# Designing a minibinder against a Capnocytophaga lipoprotein

The target is the substrate import-associated zinc metallohydrolase lipoprotein from Capnocytophaga.

Target sequence: MNKITYICVALSVALFSCNKKETLDPQSVIHDDTDTPTALDTYIRNEYINPYNIEVNYKYVDVNYEMGRYLYPPTESKVQPFLEMIKDVWLGAYQQVAGTTFVSQVAPRQISLIGGRNLDPQRNPETYLFEETLGQADNGAKITIARVDYYDPAHPDEANIRHIIHTIQHEYCHIINQHKPFAPEFGKITPDDYSSSWHGKTTAQANALGFITNYAAANPFEDFAEMTSHMLMKSKAQWDAALNAMPEKGKVALKKKEAFIVEYFRAEWGIDFYQLQRVAYQRMQNYL

Starting binder sequence: MVLTATVNLKRDADLTEEEAREAEDKVIAIIAAIIDGFAAAFPGRRFRRRLGREESTEPGENDDGEPITIVVVNWVLRLTLLSPDEPN

Modelled complex:
């Protein structure tokens, strides 16, 4: 099969000598103008704003997230199916296990939706390619969620859905920790192996050192969030099997970290973490 | 001053995920180059940037004349020089 790809570029410049820009040609792709409320805006009000006080920004990218990045808003028709999925898998799991009060008290105040990948503007020095970063939680108030345009409920892509859910569970863990910090003793389980050079580790190398991923080796806060997100995406049996396949030193360290996380959720929040794991895993499976 | 750049990507709908990602990465590299050129043309100036992307499909033909589905992606970059009094 012959595959076709064309890229065409057109530039135009509009010069204005006055202070007012009232006749700028609006672009159907750029959402700078106030739009008439839609069924999507009604859905967001009823399912996110009213029950949880969560605002959803799908129309434009915040200036702070545009610094050095190439972000664009999602395709509007894809937003509601995406919000339905993450509401069920993420917010629904916590609500079922921890109750409505927990979710409304610990939810982010804003979710910002990005249509594509959240690419690091600094290219990989070896491959010279853009690399995707994990999402961002900003001041404990805002989560940025990427890859909204990649979600199609009629044609689910398991790897993409797992990436999205992993990102959300990871960033939400930071918000949970910002409300109630975990004890610094967590960082003492693998104290000598946290490194700014985490990019250079393979998954197998990270596991041998007691990190679930290479990114977990960045610092204790990312370690805790990576552990939490990865546990919530597996059944207990799958998680145990993954640890049992690792070198003994890494397995022992990860089991200590697991126990610490389980105790943190119990002691600080009254949450049975294994129940949360079971519910979150099952809800995600419905969308794969 | 407002610079608008439109990048149109047309591709076979049957690209693998990796092939589609590579095509989008080329568009992102073009957008990055346009932003860098704009910044270099107006050193020390602040500017706002907005980026949008829309996707649709249309019928087409491959090089053998066989019917295929074409994915049409329209990217719009808008760069606006800010006056001294404008917020970020």
């Amino acid at each position: 099969m012959n595959k076709i790809t064309y890229i065409c570029v057109a530039l135009s410049v509009a010069l204005f000598s006055c202070n007012k820009k009232e006749t700028l040609d609006p672009q159907s792709v750029i959402h700078d103008d106030t739009d008439t409320p839609t069924a999507l805006d009604t859905y967001i009000r009823n399912e996110y704003i009213n029950p949880y006080n969560i605002e959803v920004n799908y129309k434009y990218v915040d200036v702070n997230y545009e610094m050095g990045r190439y972000l664009y808003p999602p395709t509007e028709s894809k937003v509601q199916p995406f919000l339905e999925m993450i509401k069920d898998v993420w917010l629904g799991a916590y609500q079922q296990v921890a109750g409505t009060t927990f979710v409304s008290q610990v939810a982010p105040r804003q979710i910002s939706l990005i249509g594509g990948r959240n690419l690091d503007p600094q290219r990989n020095p070896e491959t010279y390619l853009f690399e995707e970063t994990l999402g961002q939680a900003d001041n404990g108030a805002k989560i940025t969620i990427a890859r909204v345009d990649y979600y199609d409920p009629a044609h689910p892509d398991e790897a993409n859905i797992r990436h999205i859910i992993h990102t959300i569970q990871h960033e939400y863990c930071h918000i949970i920790n910002q409300h109630k910090p975990f004890a610094p003793e967590f960082g003492k389980i693998t104290p000598d192996d946290y490194s700014s050079s985490w990019h250079g580790k393979t998954t197998a190398q990270a596991n041998a050192l007691g990190f679930i991923t290479n990114y977990a080796a960045a610092n204790p806060f990312e370690d805790f969030a990576e552990m939490t997100s990865h546990m919530l995406m597996k059944s207990k049996a799958q998680w145990d099997a993954a640890l049992n396949a690792m070198p003994e030193k890494g397995k022992v360290a990860l089991k200590k970290k697991e126990a610490f996380i389980v105790e943190y959720f119990r002691a600080e929040w009254g949450i049975d973490f294994y129940q949360l794991q079971r519910v979150a895993y099952q809800r995600m499976q419905n969308y794969l | 001053m407002v610079l608008t750049a439109t990048v149109n990507l047309k591709r076979d709908a049957d690209l693998t995920e990796e092939e589609a990602r590579e095509a989008e990465d080329k568009v992102i590299a073009i957008i990055a180059a346009i932003i860098d050129g704009f910044a270099a043309a107006f050193p020390g100036r602040r500017f706002r940037r907005r980026l949008g992307r829309e996707e649709s499909t249309e019928p087409g033909e491959n090089d053998d004349g066989e019917p295929i589905t074409i994915v049409v992606v329209n990217w719009v970059l808008r760069l606006t020089l800010l006056s001294p009094d404008e917020p970020n």

All structures and outcomes here are computed rather than measured, with each effect drawn from a comparison of predicted interfaces.

## Along the target's N-terminal stretch

Round 1 changes the binder's threonine 4 to histidine and leucine 15 to glutamate. Thr4, in the first strand, shares a backbone hydrogen bond with target Ser12, while Leu15, in a loop, rests against target Lys3. In the prediction, the pair appears to be neutral, so the starting design remains the reference, the best design so far.

His4 keeps the backbone bond, which needs no particular side chain. Glu15 only grazes target Lys3, despite their opposite charges.

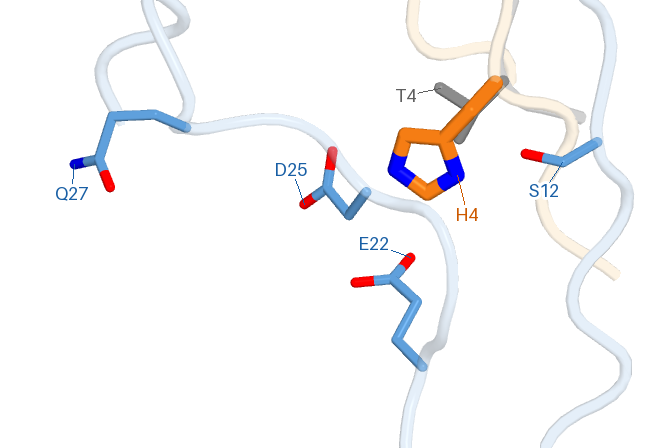
Threonine 4 to histidine, with the old side chain in gray, the new one in orange, and target Ser12, Glu22, Asp25 and Gln27 in blue. In every panel, a dashed line is a polar contact in that particular model; the text follows the consensus of the predictions, so the two can differ.

Round 2 changes asparagine 62 to threonine in the binder's second strand and aspartate 63 to tyrosine in the adjoining loop. Both original residues brush target Ile4, and Asp63 also brushes target Asn2. The variant is predicted to be a far worse binder than the reference and is dropped.

It cannot be placed reliably on the target, and such light contacts do not explain why. Asparagine and aspartate often suit turns, so the binder's own shape may suffer.

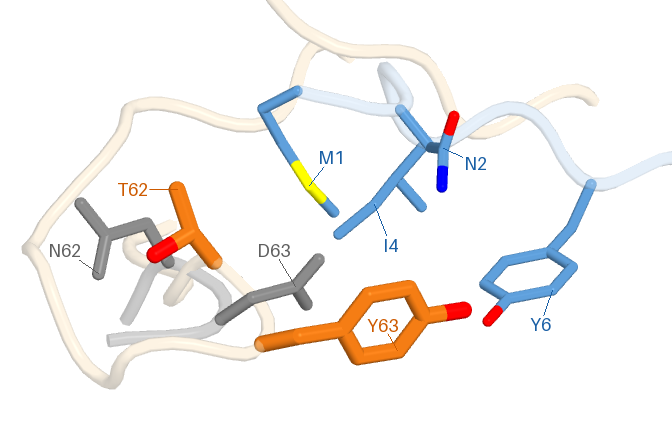
Asparagine 62 to threonine and aspartate 63 to tyrosine, with target Met1, Asn2, Ile4 and Tyr6.

## The face of the binder's helix

Round 3 changes glutamate 24 to histidine and isoleucine 28 to threonine, both in the binder's helix. Glu24 lightly touches target Tyr72, Arg117 and Tyr150, while Ile28 nestles against target Tyr70, Leu119 and Phe130. Compared with the reference, this binder shows a large loss of predicted affinity and is set aside.

No dependable binding geometry emerges. A smaller, polar threonine probably suits that hydrophobic patch poorly, though the histidine could also be responsible.

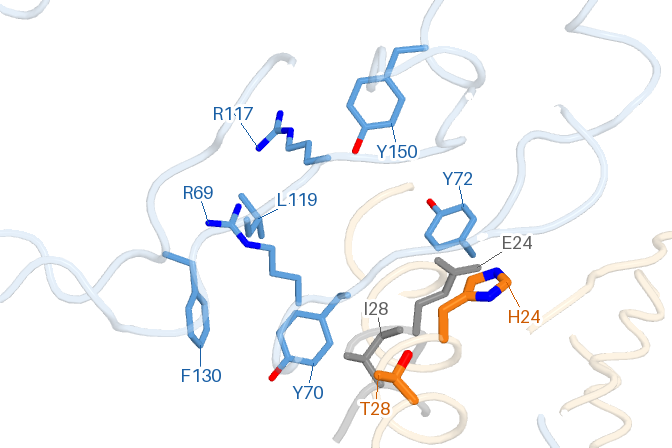
Glutamate 24 to histidine and isoleucine 28 to threonine, with target residues including Tyr70, Tyr72, Leu119 and Phe130.

Round 4 changes arginine 11 to tyrosine and glutamate 24 to glutamine. Arg11, in the binder's first strand, lies against target Thr5, and Glu24 has its glancing contacts with target Tyr72, Arg117 and Tyr150. With these mutations, the binder is expected to bind more avidly, and it becomes the reference.

The binder shifts on the target. Gln24 hydrogen-bonds to target Thr75 and Asp149, while Tyr11 only skims target Ile4 and Thr5. Binder Arg21 and Asp25 leave target Arg117, removing both a like-charge pairing and a salt bridge. Binder Ile28 gains contact with target Tyr72, and binder Glu17 forms a salt bridge with target Lys78, although it also nears the target's negative Asp152.

Glutamine can donate a hydrogen bond to an aspartate that glutamate would repel. That is a plausible reason for the gain, but neither mutation is tested alone.

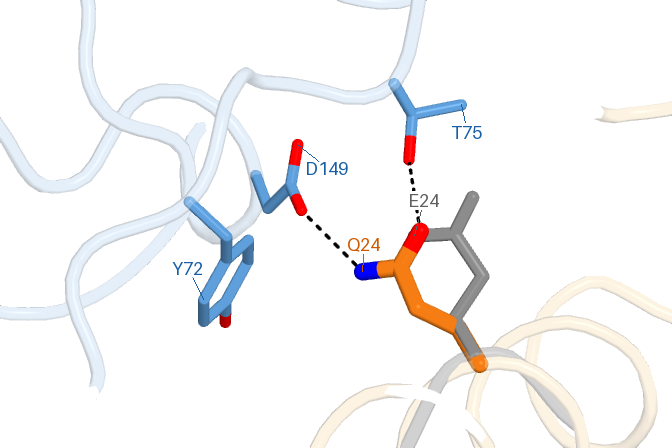
Glutamate 24 to glutamine, with the old binder laid onto the new pose beside target Tyr72, Thr75 and Asp149.

## The second strand and its neighbors

Round 5 changes arginine 53 to valine in the binder's second strand. In the shifted pose, Arg53 pairs its backbone with target Lys59 and leans on target Pro73 and Thr75. For binding, the mutation is predicted to be very harmful, and it is not kept.

The modelled complex becomes uncertain. Valine suits strands and can make the same backbone bond, so the loss probably reflects arginine's reach or charge.

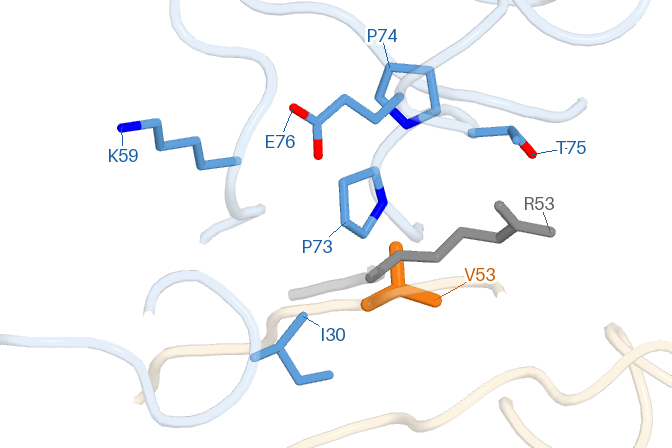
Arginine 53 to valine, with target Ile30, Lys59 and Pro73 through Glu76.

Round 6 changes leucine 3 to asparagine and arginine 53 to serine. Leu3, in the binder's first strand, sits against target Val13, and Arg53 meets target Lys59, Pro73 and Thr75. By the calculation, the pair appears to compromise binding severely, and the reference stands.

There is no trustworthy pose to inspect. Serine is much shorter than arginine, and asparagine is a poor partner for a hydrophobic valine, so either mutation could contribute.

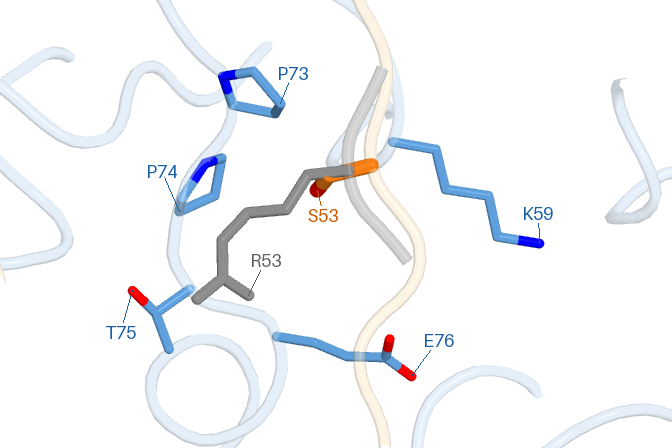
Arginine 53 to serine, with target Lys59 and Pro73 through Glu76.

Round 7 changes phenylalanine 47 to asparagine and arginine 53 to glutamine, both in the second strand. Phe47 lies against target Tyr65 and bonds to its backbone, while Arg53 has the contacts just described. The variant is modelled as a far worse binder than the reference and is discarded.

Its position on the target is unresolved. Losing the aromatic contact may matter, but this round cannot separate that from losing the arginine.

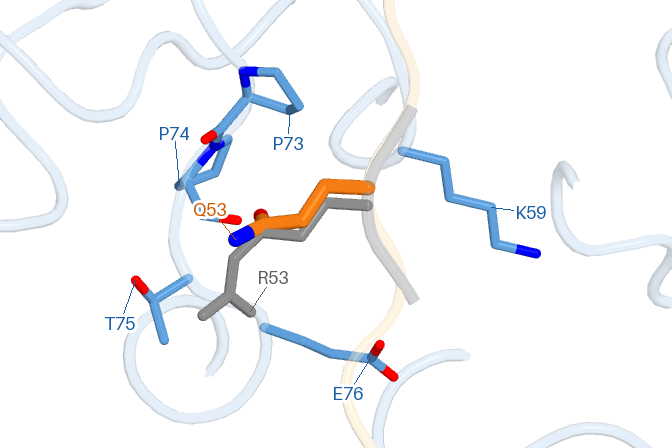
Arginine 53 to glutamine, with target Lys59 and Pro73 through Glu76.

Round 8 changes aspartate 12 to tyrosine and leucine 51 to alanine. Asp12, in the first strand, touches target Lys3. Leu51, in the second, pairs its backbone with target Val61 and fits against target Tyr72 and Pro73. Relative to the reference, the binder shows a steep fall in computed affinity, and neither mutation is carried forward.

Again, no reliable complex is predicted. Alanine likely leaves a gap where leucine covers the two rings, although the bulky new tyrosine may share the blame.

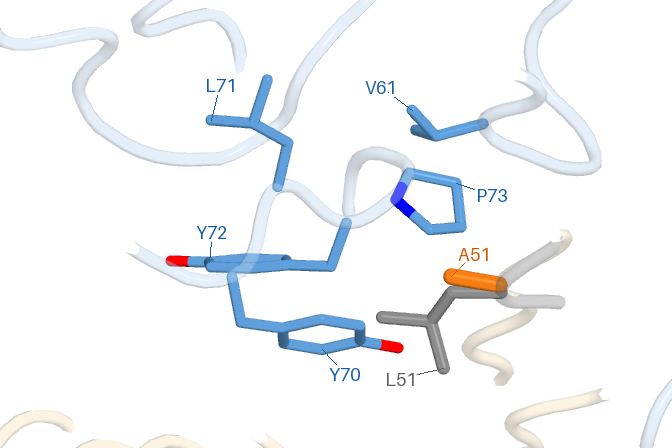
Leucine 51 to alanine, with target Val61 and Tyr70 through Pro73.

## The third strand and surrounding contacts

Round 9 changes arginine 48 to alanine and arginine 78 to glutamate. Arg48, in the binder's second strand, grazes target Val63 and Asn64, while Arg78, in the third, rests on target Pro26. With both mutations, the binder is expected to bind much as before, so the reference is unchanged.

Ala48 keeps the same faint contacts, Glu78 lies against target Val29, and binder Ile35 loses contact with target Tyr65. Neither arginine has a salt bridge to the target in the reference, which may explain why their charges are dispensable.

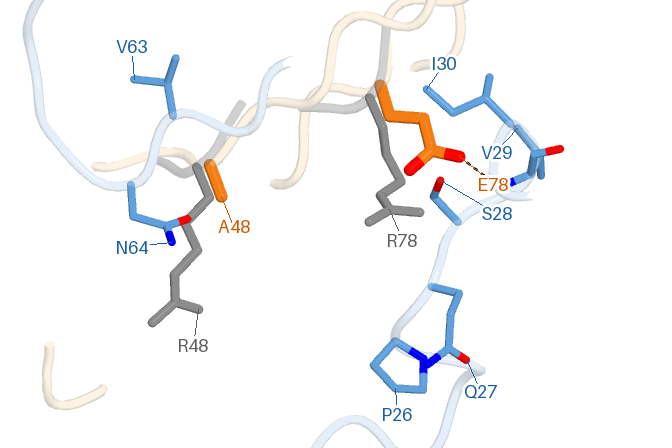
Arginine 48 to alanine and arginine 78 to glutamate, with target Pro26 through Ile30, Val63 and Asn64.

Round 10 changes isoleucine 34 to methionine and valine 76 to isoleucine. Ile34, in the helix, just reaches target Val9 and Leu11, and Val76, in the third strand, contacts target Ile30. For predicted binding, the pair is inconsequential, and it is not retained.

Met34 settles against target Val9, but Ile76 has no consistent partner, and binder Arg49 loses its hydrogen bond to the backbone of target Arg69. Small gains and losses may cancel.

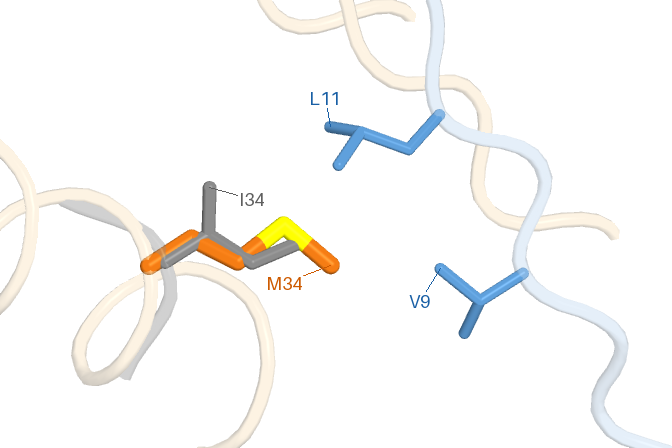
Isoleucine 34 to methionine, with target Val9 and Leu11.

## Beside target Pro73 to Glu76

Round 11 changes the binder's arginine 53 to leucine, replacing the side chain that lies along target Pro73 and Thr75. According to the prediction, this appears to weaken binding greatly, so the arginine stays.

The variant finds no convincing placement. Leucine is larger than valine yet also fails, suggesting that hydrophobic bulk cannot replace a long side chain with a charged, hydrogen-bonding tip.

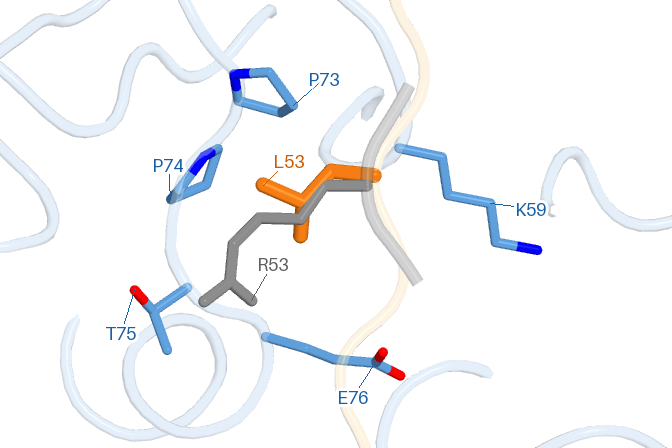
Arginine 53 to leucine, with target Lys59 and Pro73 through Glu76.

Round 12 changes glutamate 55 to aspartate in the second strand. Glu55 presses against target Glu76, bringing two negative charges together. The variant is predicted to be a far better binder and becomes the reference.

Asp55 hydrogen-bonds to the backbone of target Glu76. Nearby, binder Arg53 adds contact with target Pro74 and a hydrogen bond to target Thr75, and binder Glu54 meets target Ile30. Binder Arg49 gives up a bond to the backbone of target Gly68 and its packing against target Arg69.

The like charges remain close, so relief of repulsion is an unlikely explanation on its own. More probably, the shorter side chain positions its carboxylate to accept a backbone hydrogen bond and lets this part of the strand fit more snugly.

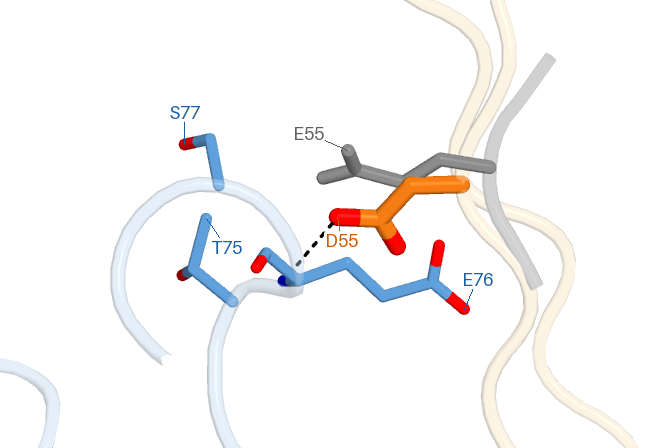
Glutamate 55 to aspartate, with target Thr75, Glu76 and Ser77.

Round 13 changes arginine 53 to glutamine, this time alone. Binder Arg53 now runs along target Pro73, Pro74 and Thr75, hydrogen-bonding to that threonine and to the backbone of target Lys59. Against the reference, the binder shows a large drop in predicted affinity, and the mutation is rejected.

The pose is too uncertain to read. Glutamine can form hydrogen bonds but, like valine, serine and leucine, is shorter than arginine and uncharged. Length, charge or both probably matter.

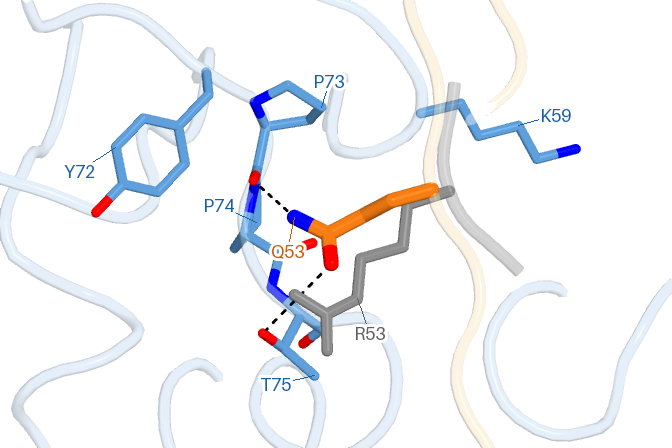
Arginine 53 to glutamine, with target Lys59 and Tyr72 through Thr75.

## Around target Leu11 and Val63

Round 14 changes alanine 5 to methionine and arginine 49 to tyrosine. Ala5, in the first strand, makes slight contact with target Ala10 and Leu11. Arg49, in the second, lies against target Val63, pairs backbones with it, and hydrogen-bonds to the backbone of target Arg69. With these mutations, the binder is expected to hold the target more tightly, and both are kept.

Met5 rests against target Leu11. Tyr49 preserves the arginine's contacts and adds a hydrogen bond to the backbone of target Leu71. Elsewhere, binder Met1 and Arg21 lose contact with target Val13 and Tyr150, respectively. Fuller hydrophobic packing and the added bond could each help, but their shares are unknown.

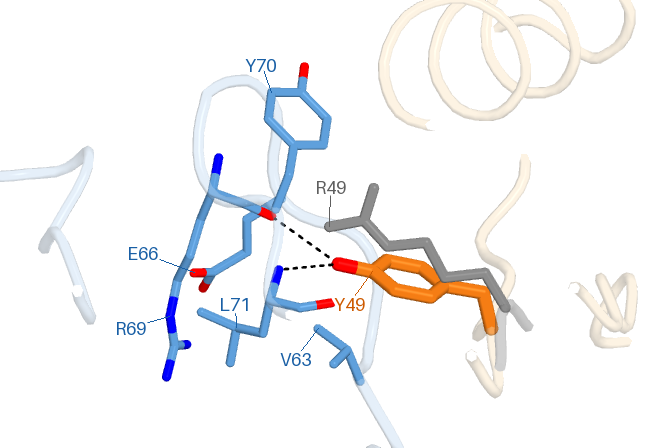
Arginine 49 to tyrosine, with target Val63, Glu66, Arg69, Tyr70 and Leu71.

## What this target wants from a binder

The best design comes from round 14 and carries Met5, Tyr11, Gln24, Tyr49 and Asp55. It is predicted to bind far better than the starting design, with a confidently modelled interface.

Final binder sequence: MVLTMTVNLKYDADLTEEEAREAQDKVIAIIAAIIDGFAAAFPGRRFRYRLGREDSTEPGENDDGEPITIVVVNWVLRLTLLSPDEPN

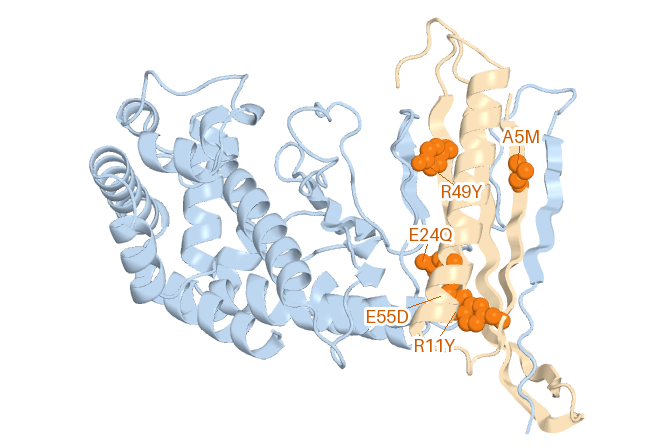
The final complex, with the target in pale blue, the binder in pale orange and side chains that differ from the start as orange spheres.

The predictions favor a binder strand that pairs through positions 47, 49, 51 and 53 with the backbone of target Tyr65, Val63, Val61 and Lys59. The clearest side-chain preferences, each isolated by single mutations, are a long, positive arginine at 53 and a short aspartate at 55. Paired mutations give less direct support for an aromatic ring at 47, a hydrogen-bonding tyrosine at 49 and a space-filling leucine at 51.

On the binder's helix, the favored design offers a neutral glutamine at 24 to target Thr75 and Asp149, and hydrophobic residues at 28, 32 and 35 to the patch of target Tyr65, Tyr70 and Tyr72. Hydrophobic side chains at binder positions 3, 5 and 7 cover target Val13, Leu11 and Val9.

The predictions argue against replacing binder Arg53 and, more tentatively, against making its hydrophobic contact residues smaller or polar. They also caution against assuming that a light contact is free to change: the binder tolerates losing Arg48, but not the paired replacement of Asn62 and Asp63.